# Replacements in a nanobody modelled against a bacterial superfamily II DNA helicase

The starting design is a 125-residue nanobody (VHH) set against a largely helical face of a bacterial superfamily II DNA helicase, of which the sequence shown may be one domain. All structures and binding outcomes here are computed, with none measured.

Target sequence: MSDGQVFVIDRVVTKPGSARRFVDSYLAEYAPGARERGMTLRDVLVSPPIWFDDEVNTITITWTLPSVQAWWEMTWQGRPDPGLGEWWSRISDLVVERSRSFAAAAHDVDDLCDV

Starting design: QVQLVETGGGLVQPGGSLRLSCTASGFTVSLYAMNWVRQAPGKGLEWLSGIPPFGNLPYYADSVKGRFTISRDNAKNTLYLQMNSLQPDDTAVYFCAKETYNSLFEGDFLEGGIWGQGTQVTVSS

Folding the sequences together gives this model.
């Protein structure tokens, strides 16, 4: 059981017909750097579970990190890299809206704020 | 209201040192990640260093690691950047910036965040 574990969750609504291209590009182009910065890929979920040609899909991608400190280290490693913003800007052609969340299990939250 | 004010810039010779200060008002510095960024003439913003909320483990861009030190005095609500071994390429306007937890990707500077007015550092022989 992993104590102190935290999560990064990308929620992406893709433009009609763009979901597979988004997922393929995310995994091929974004994910390797994300792993180098300390994130472990947990799930890539497609909703509904159909690659639509002419409707939107929602993609939910969950990453884990072992601690809040690892999350700050991941965040700070990304900051001097101009390619991250450039990638997200390019991929936005496939995206209606997106968000990213930083989260922990509710029962862990009190302990995570103890620094 | 909410404000960040940078001081300590100036003209310095190559190899010299400066210490920048950033005094916050209207919010508590220790509740937020705080950053130093700079903008050299004709260039984009370059992130230099950050210090997390409540934590003491700062992080540095490779370009300044070993030469610059970020620190925070929570009692004075003030962020510092000690800059040593300054080179002409360090010439820039230096800004401090408040960060929030909301980001769209790793290290994203949030549009509409709180920034100071900046302080000019000029390194010239």
């Amino acid at each position: 059981m992993s104590d102190g574990q935290v999560f990064v969750i990308d929620r992406v609504v893709t433009k009609p017909g763009s979901a597979r291209r988004f997922v393929d590009s995310y995994l091929a182009e974004y994910a390797p750097g994300a792993r180098e910065r300390g994130m472990t890929l947990r799930d890539v979920l497609v909703s509904p579970p159909i690659w639509f040609d002419d409707e939107v899909n929602t993609i939910t991608i969950t990453w884990t990190l072992p601690s809040v400190q690892a999350w700050w280290e991941m965040t700070w490693q990304g900051r001097p890299d101009p390619g991250l913003g450039e990638w997200w800007s390019r991929i936005s052609d496939l995206v209606v809206e997106r968000s990213r969340s930083f989260a922990a299990a509710a029962h862990d939250v009190d302990d995570l704020c103890d620094v | 209201q909410v404000q960040l004010v940078e001081t300590g810039g100036g003209l310095v010779q190559p190899g010299g040192s400066l210490r920048l200060s950033c005094t916050a008002s209207g919010f508590t510095v220790s509740l937020y990640a705080m950053n130093w960024v700079r903008q050299a003439p004709g260039k984009g913003l370059e992130w230099l260093s950050g210090i997390p909320p409540f934590g003491n483990l700062p992080y540095y861009a490779d370009s300044v690691k070993g030469r610059f030190t970020i620190s925070r005095d929570n009692a004075k609500n003030t962020l510092y950047l000690q800059m040593n071994s300054l080179q002409p390429d360090d010439t820039a306007v230096y800004f401090c910036a408040k960060e929030t937890y909301n980001s769209l990707f790793e290290g994203d500077f949030l549009e509409g965040g709180i920034w100071g007015q900046g302080t000019q550092v000029t390194v010239s022989s």

Residues are numbered sequentially along each chain, not by an antibody scheme. The target's Trp72 and Trp76 are surrounded by binder residues from all three complementarity-determining regions (CDRs) and by framework Trp47. Nearby, target Arg79 forms a hydrogen bond with binder Asn35 and a salt bridge with binder Glu99. In CDR3, Phe105 lies against target Leu84, Gly85 and Trp88, while Glu106 pairs with target Arg37 and Arg100. In CDR2, Phe54 touches Val115, the last residue of the target chain.

## The aromatic patch and Arg79 of the target

The N35S+E99L mutant is predicted to bind the target about as well as the running best, here the starting design. The hydrogen bond and salt bridge to target Arg79 both disappear. Ser35 finds no stable partner, while Leu99 leaves target Trp72 to rest against Trp76 and Arg79. New nonpolar contact may offset the lost polar bonds. Neither replacement is kept.

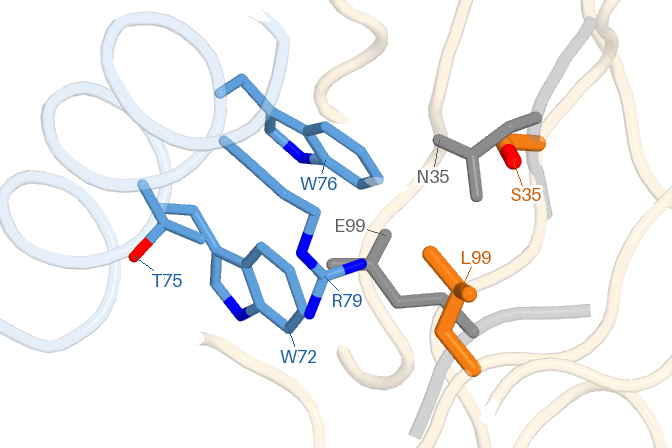
N35S+E99L is shown near target Trp72, Thr75, Trp76 and Arg79, with old side chains in gray, new ones in orange and target residues in blue. Here and below, any dashes link polar atoms that lie close in one sampled model; the text follows the consensus of the predictions, so the two can differ.

If G50W+Y101F is applied to the binder, binding is predicted to go down. Beforehand, Gly50 only grazes target Trp76, and Tyr101 sits among target Trp71, Trp72 and Phe102. The mutant cannot be placed reliably, so its contacts are unknown. A bulky indole at position 50 could crowd the interface, or the tyrosine hydroxyl could matter, but the two effects cannot be separated. The pair is dropped.

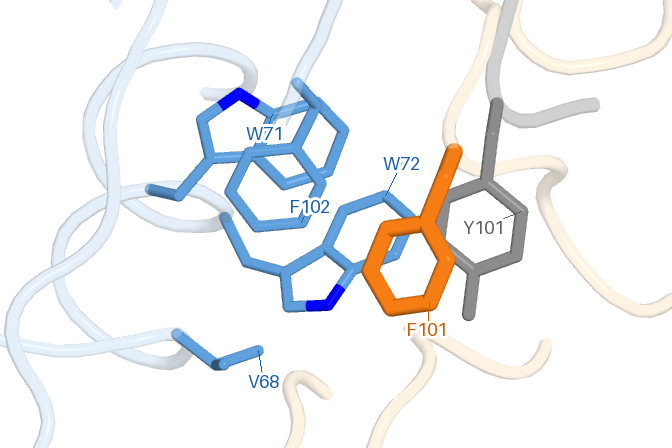
Y101F is shown with target Val68, Trp71, Trp72 and Phe102.

## The CDR3 tip and the target's arginines

G107K is expected to leave affinity for the target about as it is. The backbone of Gly107 forms a hydrogen bond with that of target Thr75. Whether the bond survives with lysine is unclear, because the modelled placement is uncertain, and the contacts therefore do not explain the result. Glycine stays.

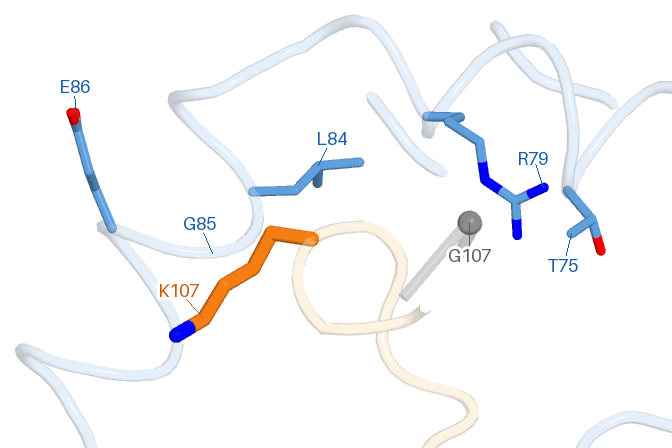
G107K is laid onto the earlier design's pose beside target Thr75, Arg79, Leu84, Gly85 and Glu86.

The E106T mutant is predicted to bind less avidly than the running best. Besides its salt bridges to target Arg37 and Arg100, Glu106 forms a hydrogen bond with target Tyr30 and touches Met74 and Leu84. Threonine is short and neutral, and probably cannot reach the same partners, although no dependable pose is available to confirm this. The replacement is not kept.

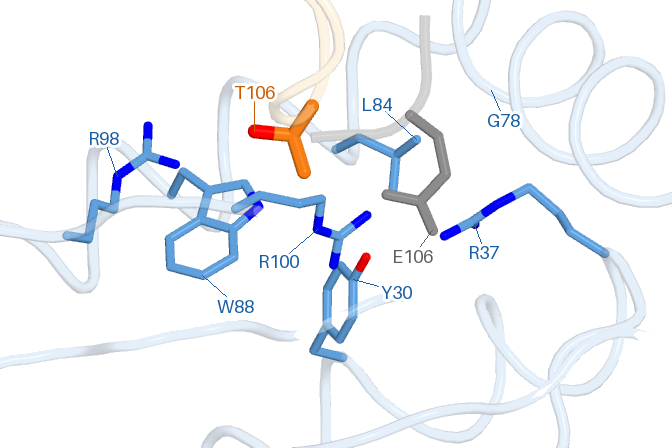
E106T is shown among target residues including Tyr30, Arg37, Leu84 and Arg100.

With E99H+E106Y applied, predicted binding stays flat. His99 still touches target Trp72 but lacks the salt bridge to Arg79. The binder shifts, and Tyr106 lies against target Arg98 in place of the glutamate's former partners. Glutamate at 106 is thus not indispensable, perhaps because a large aromatic residue can support another arrangement where threonine cannot. The starting design remains the running best.

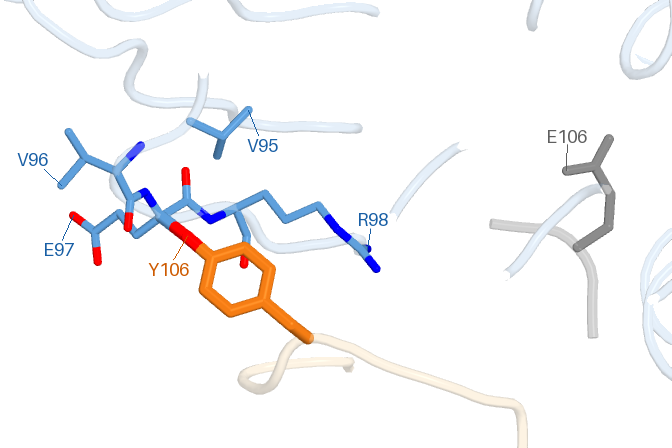
E106Y is shown near target Val95, Val96, Glu97 and Arg98, with the old binder laid onto the new pose.

## CDR2 and the end of the target chain

Y59E leaves modelled affinity essentially unchanged. Tyr59 rests on target Trp76 and Gln77, whereas Glu59 touches target Trp72 and Trp76 and approaches the like-charged Glu73. Continued contact with the tryptophans may balance any repulsion. Tyrosine is retained.

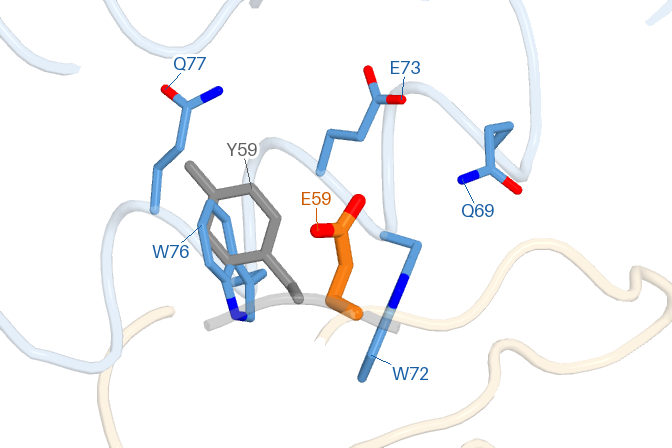
Y59E is shown with target Gln69, Trp72, Glu73, Trp76 and Gln77.

The F54L+N102V mutant is predicted to bind far more avidly than the running best. Where Phe54 touches target Val115, Leu54 lies against target Asp114 and forms a backbone hydrogen bond to it. The pose shifts: binder Pro53 moves from target Trp72 to Asp114 and Val115, and binder Tyr101 also reaches Val115. Position 102 has no persistent target contact as either asparagine or valine. Closer engagement of the target's terminal loop is a plausible cause, but an indirect effect of Val102 on CDR3 cannot be excluded. Both replacements are carried forward.

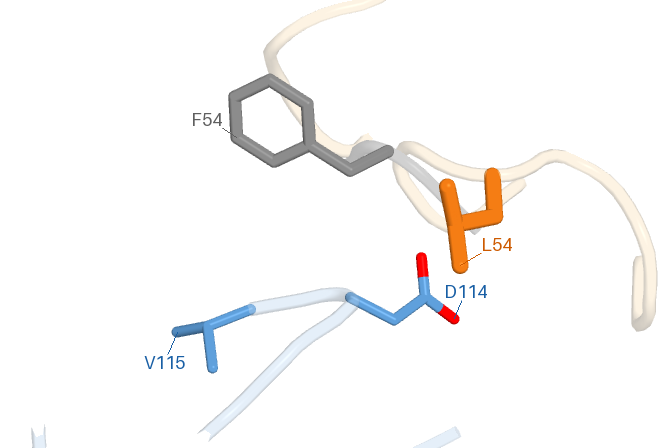
F54L is shown beside target Asp114 and Val115.

If N35M+P53M is applied to this new running best, binding is expected to fall sharply. Asn35 loses its hydrogen bond to target Arg79, Pro53 loses its contact with target Asp114 and Val115, and neither methionine settles against the target. The binder shifts, and its Leu54 also lets go of Asp114. Since loss of Asn35 is tolerated in N35S+E99L, disruption of CDR2 is a reasonable suspect, though methionine could also fit poorly at 35. Neither is kept.

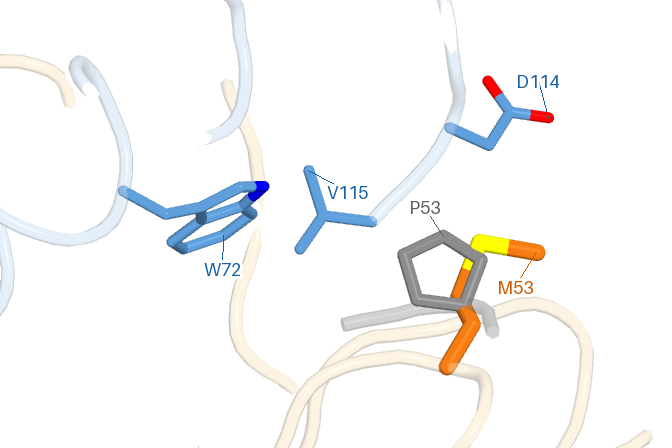
P53M is shown with target Trp72, Asp114 and Val115.

P52S improves predicted affinity for the target. Pro52 leans on target Trp72, while Ser52 touches target Val115 and forms a hydrogen bond to its backbone. Binder Pro53 returns to target Trp72, and binder Leu54 trades its hydrogen bond to Asp114 for a backbone-to-backbone bond with Val115. Serine can donate hydrogen bonds and frees the backbone from the proline ring, which probably suits the exposed main chain of the target's terminal loop. This mutant becomes the running best.

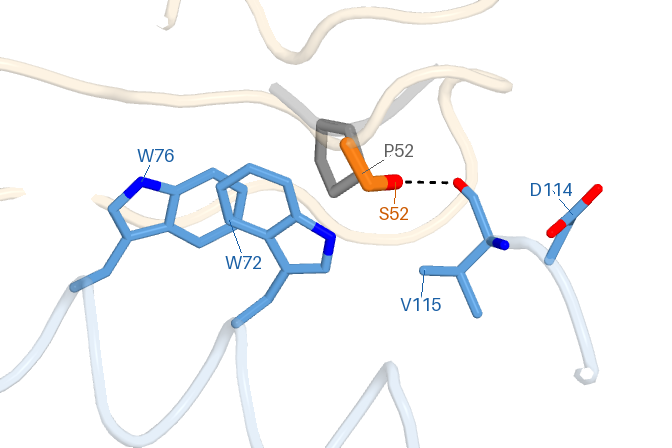
P52S is shown with target Trp72, Trp76, Asp114 and Val115.

The P53A+L54E mutant is expected to bind far less avidly than the running best. It alters both the proline on target Trp72 and the leucine along target Asp114 and Val115, and no trustworthy placement emerges. Alanine may loosen the loop, and glutamate may be repelled by the acidic end of the target, but neither effect is isolated. The pair is discarded.

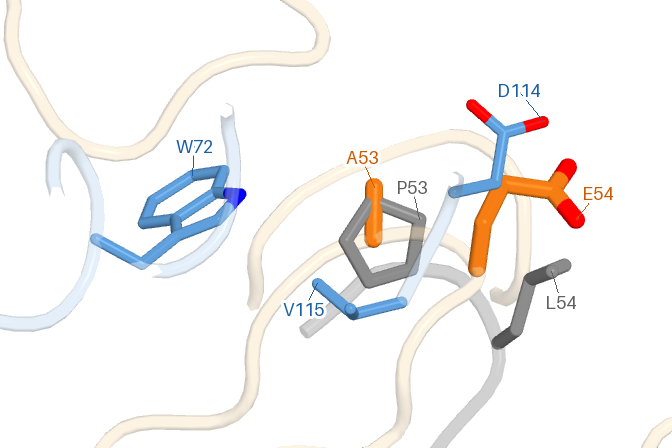
P53A+L54E is laid onto the earlier design's pose near target Trp72, Asp114 and Val115.

## Contacts across the target's helices and strands

If F109W is applied, computed binding stays level. Phenylalanine and tryptophan both lie against target Arg79, and the larger ring finds no additional partner. Phe109 is retained.

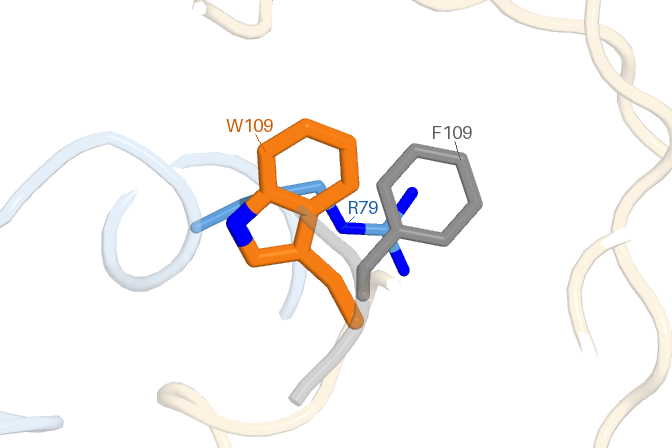
F109W is shown beside target Arg79.

G107D is predicted to improve affinity. In the running best, Gly107 merely brushes target Gly85. Asp107 sits against target Trp88 and forms a salt bridge with Arg98 on a target strand. A further carboxylate next to binder Glu106 appears to complement this arginine-rich surface, consistent with the lack of gain from lysine in the starting design. Asp107 joins the running best.

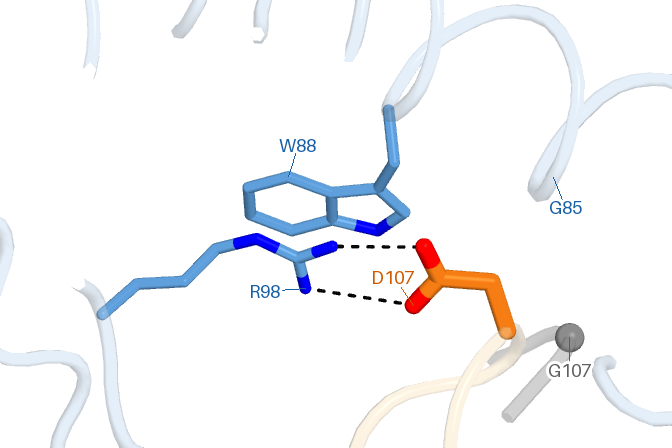
G107D is shown with target Gly85, Trp88 and Arg98.

The L57I+E99D mutant is expected to bind much less avidly than the running best. Ile57 keeps the leucine's contacts with target Gln69 and Trp76 and adds Trp72. Asp99 keeps the salt bridge to target Arg79 but no longer touches Trp72. Meanwhile, binder Ser52 and Leu54 lose their hydrogen bonds to the backbone of target Val115, with Leu54 bonding to Asp114 instead. Branching at 57 or shortening at 99 may pull CDR2 out of position, although both replacements look conservative. Neither is carried forward.

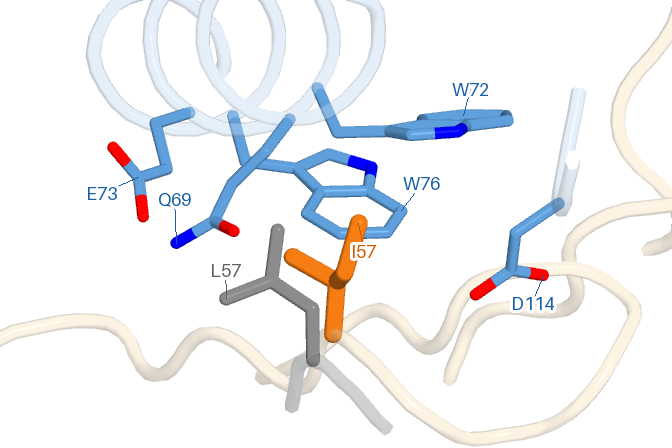
L57I is shown with target Gln69, Trp72, Glu73, Trp76 and Asp114.

With F105Q applied, binding is predicted to go down. In the running best, Phe105 lies against target Trp88 and the strand residues Asp10, Arg98, Ser99 and Arg100. Gln105 makes only glancing contact with Arg98, suggesting that a flexible polar side chain cannot cover this surface as the ring does. Phenylalanine stays.

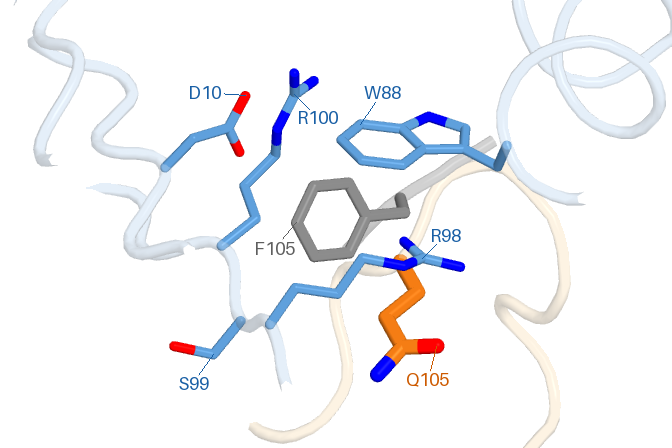
F105Q is shown with target Asp10, Trp88, Arg98, Ser99 and Arg100.

F109Y leaves expected affinity about where it is. Tyrosine rests on target Arg79 just as phenylalanine does, and its hydroxyl gains no target partner. The running best is unchanged.

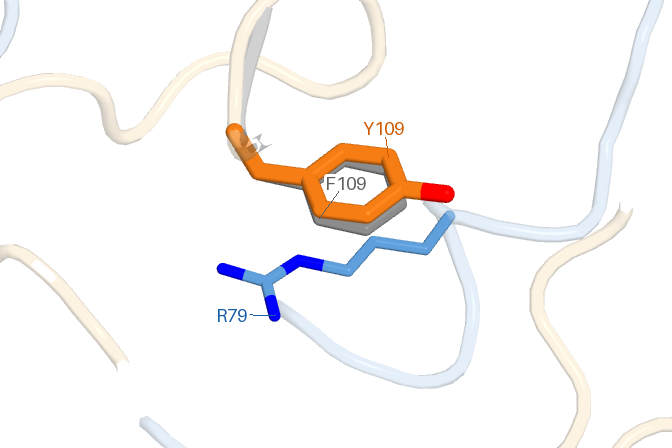
F109Y is shown beside target Arg79.

The Y101R mutant is predicted to bind far less avidly than the running best. Tyr101 contacts target Trp72 and Phe102, whereas Arg101 holds no lasting contact. The hydrogen bonds from binder Asn35 to target Arg79 and from binder Glu106 to target Trp88 are also lost. A flexible, charged side chain seems ill suited to this aromatic site, and the replacement is not kept.

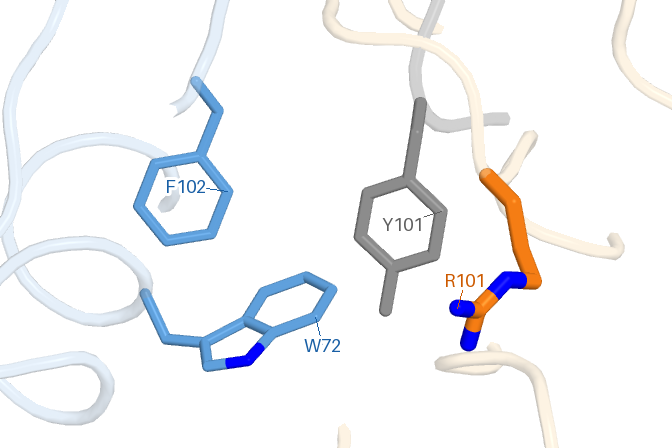
Y101R is shown with target Trp72 and Phe102.

## The interface as a whole

The best design overall carries P52S+F54L+N102V+G107D. It is predicted to bind far better than the starting design, and its interface is modelled with confidence.

Final design: QVQLVETGGGLVQPGGSLRLSCTASGFTVSLYAMNWVRQAPGKGLEWLSGISPLGNLPYYADSVKGRFTISRDNAKNTLYLQMNSLQPDDTAVYFCAKETYVSLFEDDFLEGGIWGQGTQVTVSS

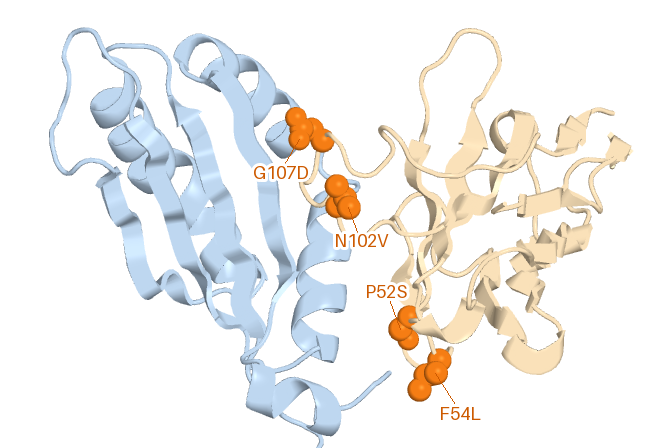
The whole final complex is shown with the target in pale blue, the binder in pale orange and the side chains that differ from the start as orange spheres.

The predictions favor a binder that covers the target's aromatic residues with rings and nonpolar side chains. Binder Ala33, Trp47, Pro53, Leu57 and Tyr59 surround target Trp72 and Trp76, Tyr101 spans target Trp72 and Phe102, and Leu104 and Phe105 extend onto the target's strands. At the CDR3 tip, they favor the acids Glu106 and Asp107 opposite target Arg37, Arg100 and Arg98. In CDR2, they favor a small hydrogen-bond donor at 52, followed by proline and leucine, holding the backbone of target Val115. The gain with Leu54 is seen only together with Val102, and the chain end it contacts may look different in a longer protein.

There is more latitude at binder position 109, where phenylalanine, tyrosine and tryptophan fare alike, and, in the starting design, at 59 and in the polar bonds to target Arg79. The predictions argue against arginine at 101, glutamine at 105 and threonine at 106. They also disfavor G50W+Y101F, N35M+P53M, P53A+L54E and L57I+E99D, each of which alters CDR2 but can be judged only as a pair.